Q: What are the two sequences?

A: The target is phosphinothricin N-acetyltransferase from Enterobacterales, possibly just one domain of it: MEIFEADERHIMAIQQIYAWHVLNGTGSFETVPPDAAEIGERMRKIQQAGLPWFIAVSDGEVRGFCYLTPYRPRHAYRHTLEDSIYIDPGFQKRGVGSRLLNHVIRWAEQAGFRQLIANVGDSENQGLDCRTSRRRL

The starting design is a 67-residue minibinder: RRIRRIVIYFEELPGGMRRIRMLFFDDDGDEDPEDREPIGEATEIYPADVDLELVVSEPLSFFDALF

Predicted starting complex, target first:
């Protein structure tokens, strides 16, 4: 599985994944799925602002995507990004989300941002309740 | 409990070191993170010349089962 920056060829696959989450998930605030033209417009605005839209691809198919936006339009948050991640329902719990999240964490750190807020939606995350870890390298 | 939001902090430390903190929350993000208690945390300290992907791969691996 490889991570790529999205382009026009991926808009249809992205829209299908996003629409499923709008209709069936609890992780999106929208109630009506945007069409492919709207998804394309949103993607182009993000990329024109210098922020990424990433896709995860395996077997020639898009299995998930994510994008970064400014957290809020306030000066206090100019160093804070928000990440939205959506996984093909047939490929959940297979490491797609963690790969996308790892990639955007690295991107945000290399780009010099101070905070990243990732919305992971209403995924099945039973059993993760109070985990704490600290590591040395 | 369900994780709905992860808040990640990047910090520069003395001596060419960096810290990443990942705080896990069960809310939908209507409030600023400092006003909420996380339900979990992962923290790593690493040299600035180490690829962060290697640093966070293990802490993020539990999300393989989540989403």
């Amino acid at each position: 599985m490889e991570i790529f920056e999205a382009d026009e060829r991926h808009i249809m696959a992205i829209q299908q994944i996003y629409a499923w989450h709008v209709l069936n998930g609890t992780g999106s605030f929208e109630t009506v799925p945007p069409d492919a033209a709207e998804i394309g417009e949103r993607m182009r605005k993000i990329q024109q602002a210098g922020l990424p839209w990433f896709i995860a691809v395996s077997d020639g198919e898009v299995r998930g995507f994510c994008y970064l936006t400014p957290y809020r339009p306030r000066h206090a948050y100019r160093h804070t990004l928000e990440d939205s991640i959506y996984i093909d329902p047939g490929f959940q719990k297979r490491g797609v989300g963690s790969r996308l999240l790892n990639h955007v964490i690295r991107w945000a750190e290399q780009a010099g941002f101070r905070q990243l807020i990732a919305n992971v939606g209403d995924s099945e995350n039973q059993g993760l309740d109070c985990r704490t870890s600290r590591r040395r390298l | 409990r369900r994780i709905r939001r992860i808040v990640i902090y990047f910090e520069e430390l003395p001596g060419g070191m960096r810290r990443i903190r990942m705080l896990f929350f069960d809310d939908d993000g209507d409030e600023d993170p400092e006003d909420r208690e996380p339900i979990g945390e992962a923290t790593e300290i690493y040299p600035a010349d180490v690829d962060l992907e290697l640093v966070v791969s293990e802490p993020l691996s539990f999300f393989d089962a989540l989403f």

Q: Where does the binder sit?

A: Its first strand pairs through backbone hydrogen bonds with the target's R114–V120 stretch, and its helix lies against the target helix bearing L101, N102 and I105. A binder loop reaches target R72 and Y77. All structures and outcomes here are computed, and no affinity is measured. Each round mutates the parent sequence, meaning the best binder so far.

Q: With R5K+F10I, is binding to the target tightened or loosened?

A: Loosened, by the look of the prediction. K5 rests on target I117 as arginine did. Further along the first strand, I10 keeps its backbone bond to target R114 but loses the ring's contacts with target A108 and Q115. The smaller side chain may underfill this spot, though the two mutations can't be separated.

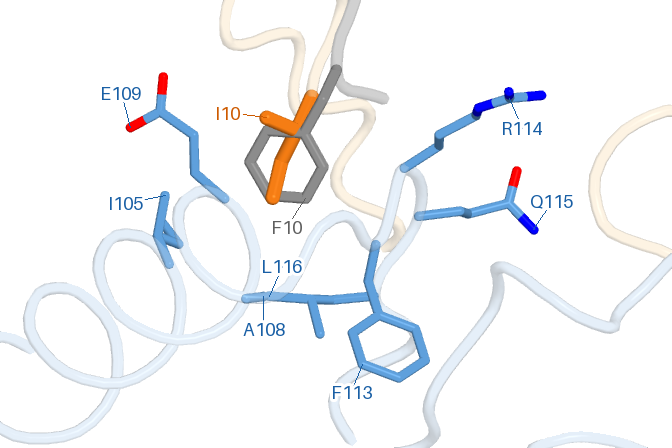
F10I beside target I105, A108, E109 and F113–L116, with the old side chain gray, the new one orange and target residues blue. Each close-up shows one of several predicted models, with close polar atoms joined by dashes; the description keeps to bonds found in a majority of the models.

Q: Is the interaction likely to be reinforced by R4L+L52Q?

A: No, likely undermined. L4 preserves the strand's backbone bond to target V120, and Q52, in the helix, lies against target I105 and E109 as leucine did. Binder R5 even gains a hydrogen bond to target N119, so the contacts don't explain the decline.

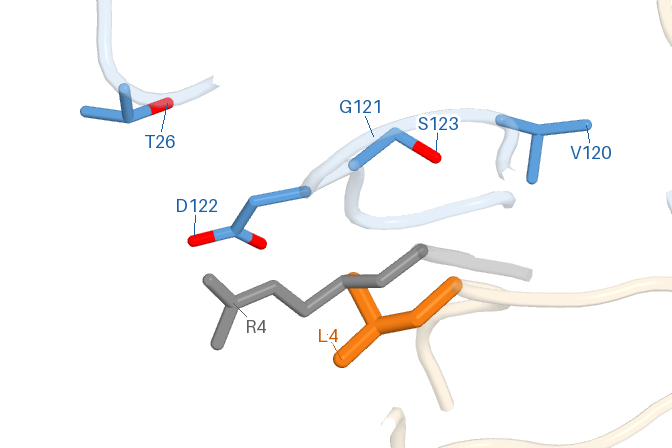
R4L with target T26 and V120–S123.

Q: Is L52Q+D64G+A65V predicted to improve on the parent sequence?

A: Yes, an improvement, and it becomes the parent sequence. This time Q52 hydrogen-bonds to target N102, which leucine cannot do, while touching target I105 and R106. In the tail, G64 trades aspartate's bonds to target R94 and S98 for a backbone bond to target G127, and V65 only grazes the target. Binder F67 gains a backbone bond to target V96. Since L52Q also appeared in a losing pair, its value may depend on its companions.

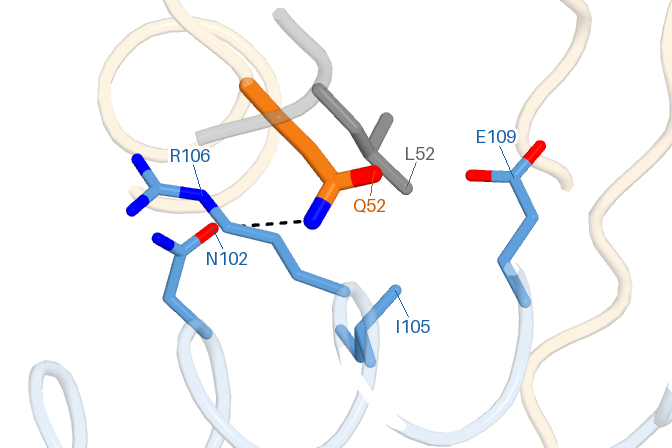
L52Q with target N102, I105, R106 and E109.

Q: Does R1Y+D32N improve complementarity at the interface?

A: No, predicted binding worsens sharply, and the binder takes a different pose. Its loop residue D32 had salt bridges to target R72 and R74 and hydrogen bonds to target Y71 and Y77; neutral N32 holds none. Y1 also loses the backbone bond to target G127. Removing a negative charge facing arginines is a plausible cause.

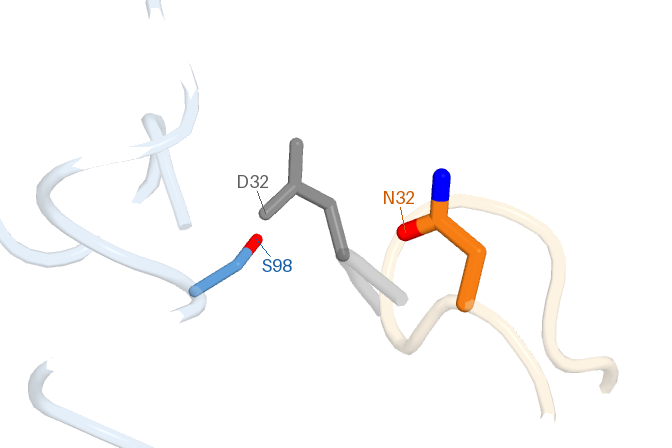
D32N with target S98, the two designs superimposed.

Q: What does E41D+F67G do to affinity?

A: Reduces it, in the model. The binder's terminal F67 sat among target I85, G97, L101 and V120, with backbone bonds along target G95–S98. Glycine keeps only the bond to G95, presumably leaving a hydrophobic pocket empty. In the third strand, D41 also gives up a backbone bond to target R134.

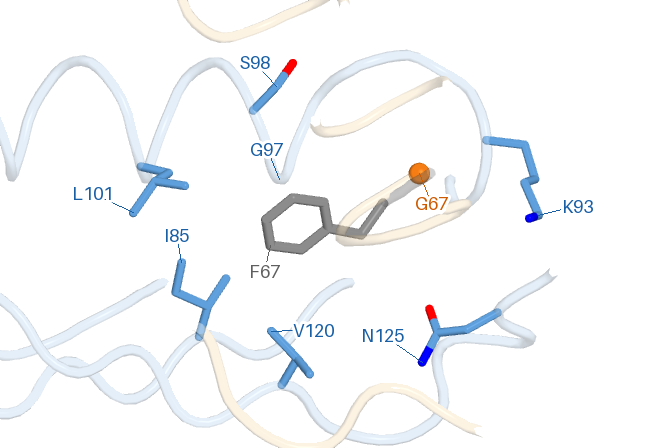
F67G with target I85, G97, S98, L101 and V120.

Q: Is E12R+D30K expected to increase affinity?

A: Yes, an increase is expected, and both mutations join the parent sequence. Binder E12, in the first strand, sat close to target E109, negative against negative. Arginine hardly touches E109, so any benefit probably comes from ending that repulsion. Loop residue K30 keeps aspartate's backbone bond to target R72, and binder F63 gains contact with target C130. Neither mutation can be credited alone.

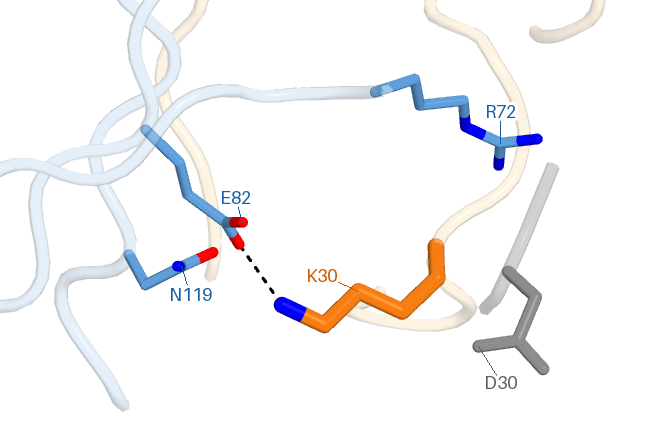
D30K with target R72, E82 and N119.

Q: With V7A+Y9R, is binding tightened or loosened?

A: Greatly loosened, going by the prediction. Both sit in the first strand. A7 loses valine's packing against target I117, although R9 stays on target Q115 and adds a hydrogen bond. The pose shifts, binder P33 also leaves I117, and binder R5 ends up near the like-charged target R72. Hydrophobic cover over I117 may help seat the strand.

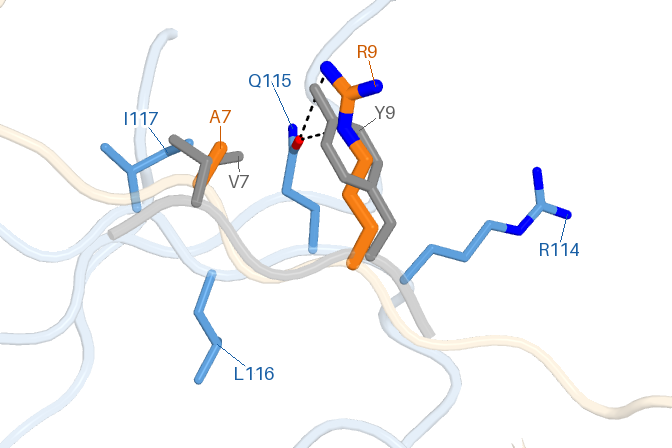
V7A and Y9R with target R114–I117.

Q: Is the interaction likely to be reinforced by R1M+E44W?

A: No, likely left as is, so the parent sequence stands. Neither original residue had a firm contact. Now M1 rests on target C130, and W44, in the third strand, on target R136 and L137. But binder Q52 loses target I105, and binder F67 its backbone bond to target S98, so gains and losses may cancel.

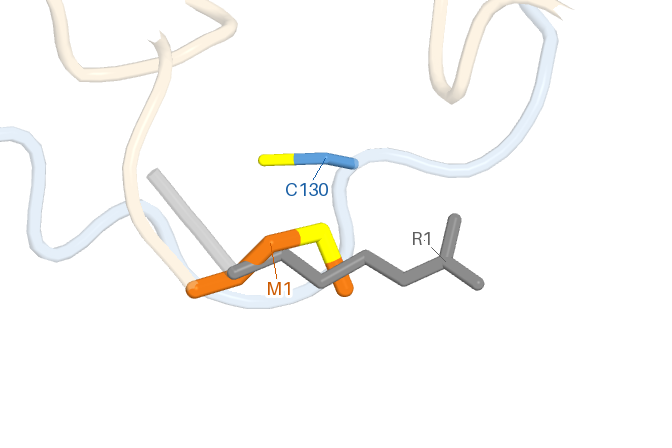
R1M with target C130.

Q: Is R5K+F63H predicted to improve on the parent sequence?

A: No, a large step backward. K5 again stays on target I117. In the helix, F63 lay against target C130 and S133, whereas the more polar histidine finds no stable partner. The pose shifts, breaking the bonds from binder I3 to target N125 and binder Q52 to target N102. The lost phenyl ring is a suspect, though R5K has been in a losing pair before.

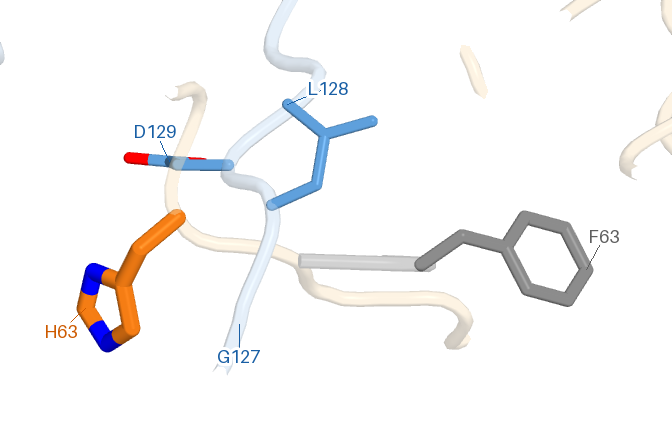
F63H with target G127, L128 and D129, the two designs superimposed.

Q: Does R2H+I39L+E44L improve complementarity?

A: No, modelled binding worsens greatly. Binder R2, near the N-terminus, and I39 and E44, in the third strand, had at most glancing contacts, as do their replacements. Yet the pose shifts, and binder I8 and F10 lose target L101 and F113, respectively. The mutated residues' own contacts don't explain why.

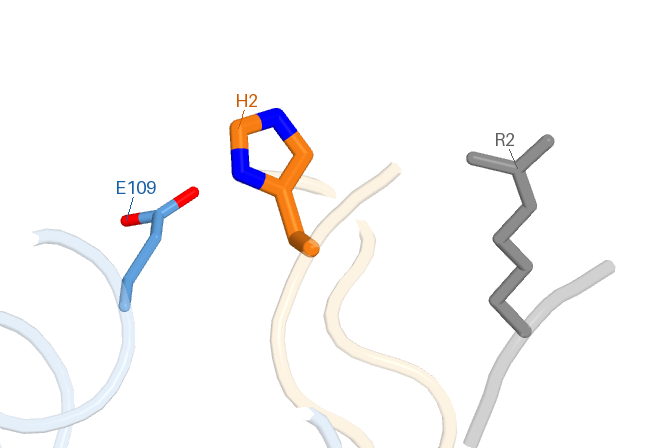
R2H with target E109, the two designs superimposed.

Q: What does I6P+P33D do to affinity?

A: Reduces it drastically in the prediction, leaving no reliable pose. Binder I6 paired with the backbone of target A118 and leaned on target V120. Proline has no amide hydrogen to donate and fits strands poorly, so it probably disrupts that pairing. P33D also puts a charge where the binder's loop covered the hydrophobic target I117.

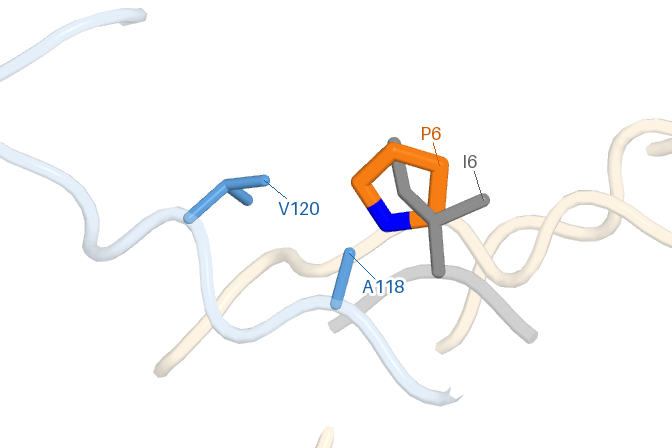
I6P with target A118 and V120, the two designs superimposed.

Q: Is E58D+L66A expected to increase affinity?

A: No, a decrease is expected, despite new bonds. D58, in the helix, forms a salt bridge with target R136 where glutamate had no steady partner. A66, in the tail, stays on target K93 and adds a backbone bond to target N125. However, binder F63 leaves target C130 and S133, and binder Q52 loses a hydrogen bond to target N102, which may cost more.

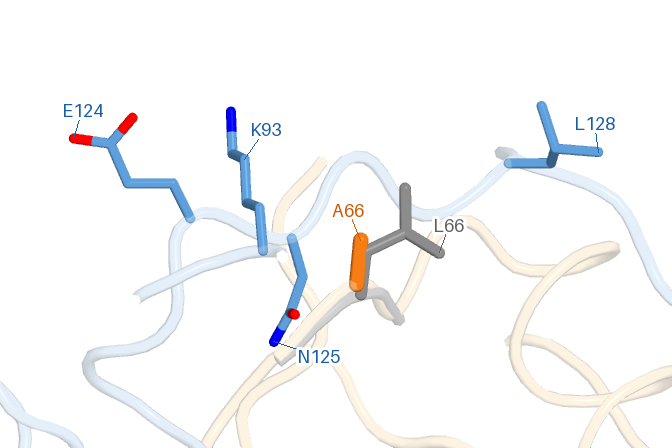
L66A with target K93, E124, N125 and L128.

Q: With I39S+F63W, is binding tightened or loosened?

A: Much loosened, by the look of the model. S39 loses isoleucine's faint touch on the target, while W63 abandons target C130 and S133 and merely brushes target S98. The pose shifts, taking binder I8 off target L101. With histidine also faring badly, position 63 may favor phenylalanine's size and lack of polarity, though neither replacement comes alone.

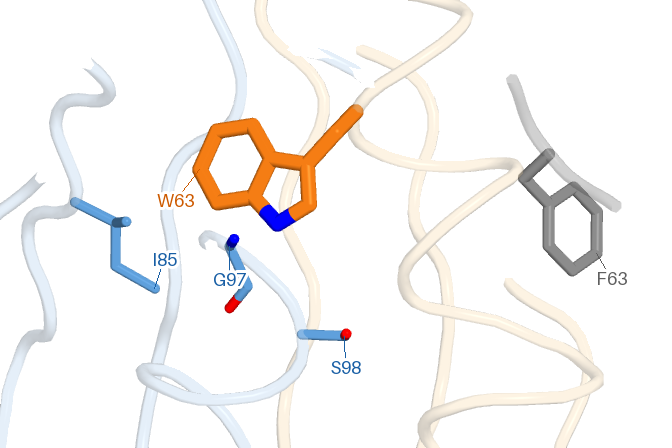
F63W with target I85, G97 and S98, the two designs superimposed.

Q: Is the interaction likely to be reinforced by F10W+E34D+V65Y?

A: No, likely undermined, with the binder in another pose. Its F10 nestled among target I105, A108, E109 and F113–L116; W10 lies instead by target F29 and N119–G121. The shorter D34 loses the loop's hydrogen bond to target Y77, and Y65 lands on target Q115. Tryptophan may be too big for a spot that isoleucine seemed to underfill.

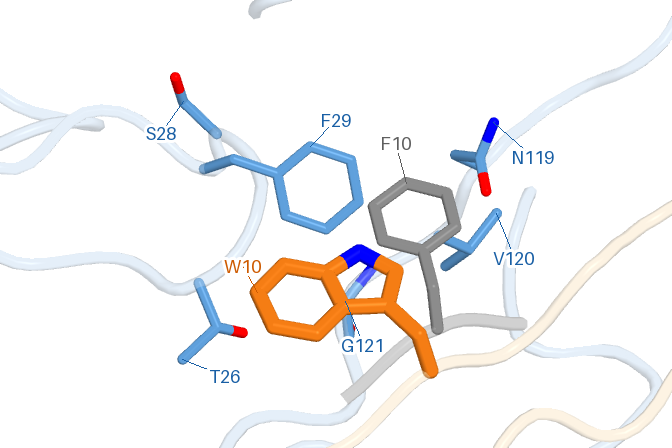
F10W with target T26, F29 and N119–G121, the two designs superimposed.

Q: Is I3S+E41Y+L66M predicted to improve on the parent sequence?

A: No, a big step backward. Y41 gains packing and a hydrogen bond at target S133, where glutamate made little contact. But S3 loses the backbone bond to target N125, and M66 scarcely reaches target K93, on which leucine rested. Binder I8 and Q52 also lose their holds on target L101 and N102, so the losses appear to outweigh the gains.

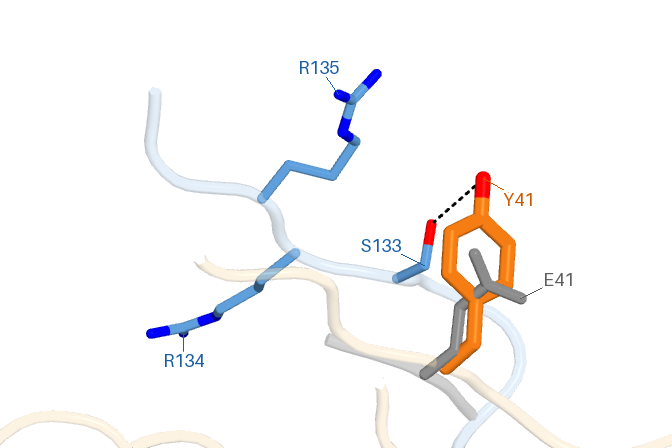
E41Y with target S133, R134 and R135.

Q: Does Y9I+I39L+E58Q improve complementarity?

A: No, predicted binding worsens. I9 rests on target Q115 as tyrosine did, L39 remains marginal, and position 58 has no steady partner before or after. Binder F63 slips off target S133, but otherwise the contacts offer little explanation.

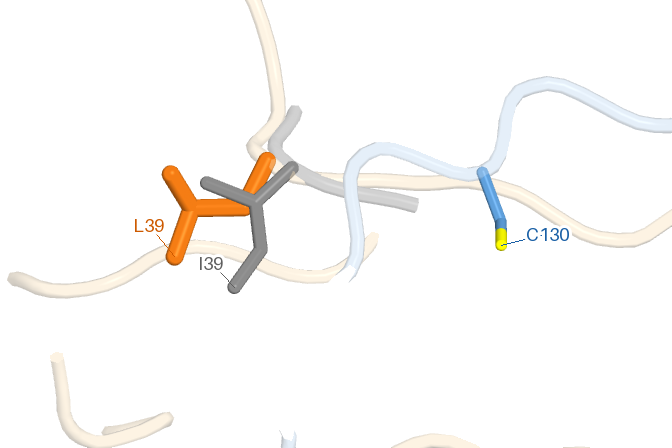
I39L with target C130.

Q: What does E41D+E53N do to affinity?

A: Reduces it steeply in the model, with no dependable pose. Binder E41 only skimmed target S133–R135, but E53, in the helix, formed a salt bridge with target R99 and lay against target N102. Shorter, uncharged asparagine cannot make that bridge. This may be the main loss, although E41D was also part of an earlier setback.

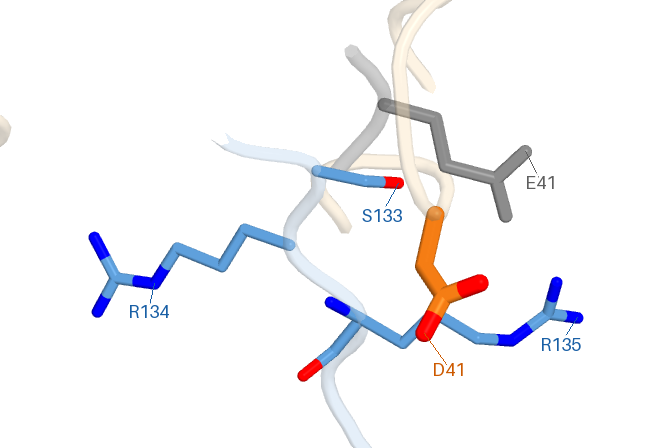
E41D with target S133, R134 and R135, the two designs superimposed.

Q: Is R2E+Q52S expected to increase affinity?

A: No, a decrease is expected. Position 2 stays on the fringe despite its reversed charge. Binder Q52 hydrogen-bonded to target N102, including its backbone, and touched target I105. Serine loses those bonds and only brushes I105, probably because it is too short.

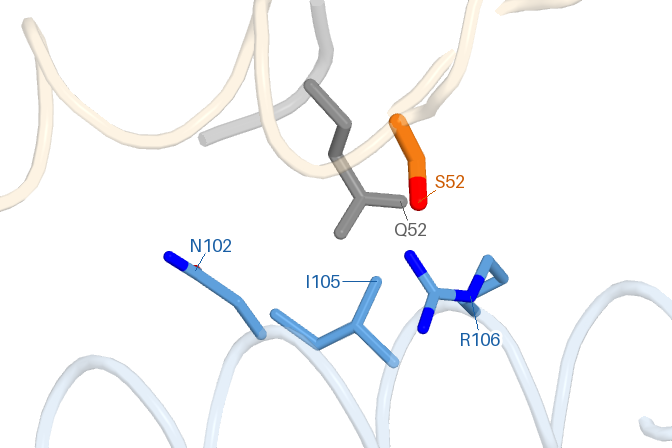
Q52S with target N102, I105 and R106.

Q: With I6V+R18K, is binding tightened or loosened?

A: Loosened, the prediction suggests. V6 keeps the backbone bond to target A118 and the contact with target V120, while K18, in the second strand, keeps the salt bridge to target E109. Both side chains are a little smaller, but the contacts show no clear cause.

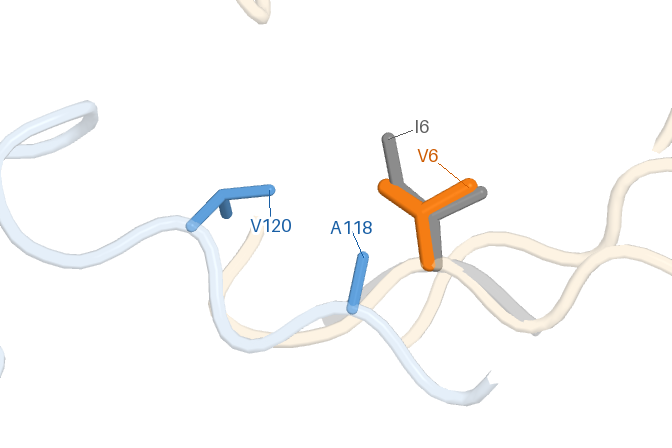
I6V with target A118 and V120.

Q: Which design comes out best overall?

A: The one carrying L52Q+D64G+A65V and E12R+D30K, which is predicted to bind better than the start, with a confidently modelled interface: RRIRRIVIYFERLPGGMRRIRMLFFDDDGKEDPEDREPIGEATEIYPADVDQELVVSEPLSFFGVLF

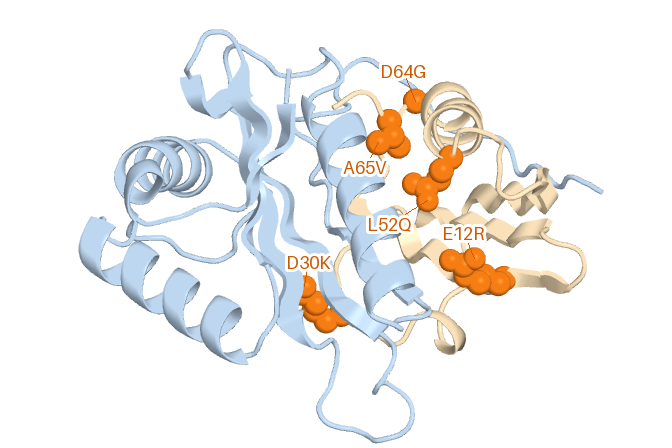
The whole final complex, with the target pale blue, the binder pale orange and side chains that differ from the start as orange spheres.

Q: What does this target want from a binder?

A: The predictions favor an unbroken strand, with binder positions 4, 6, 8 and 10 bonding to the backbone of target V120, A118, L116 and R114. They favor hydrophobic side chains there: isoleucine at 6 and 8, valine at 7 over target I117, and phenylalanine at 10. Binder F63 against target C130 and S133, and F67 between target I85, L101 and V120, add further packing.

Around this core they favor matched polar partners: binder D32 for target R72 and Y77, binder E53 for target R99, binder R18 for target E109, and binder Q52, long enough to reach target N102.

They disfavor proline in the pairing strand, an acid near target E109, neutralizing binder D32 or E53, and resizing the phenylalanines. New contacts at the rim bring no predicted gain when established ones give way. Because the mutations all come in groups, each preference remains an inference.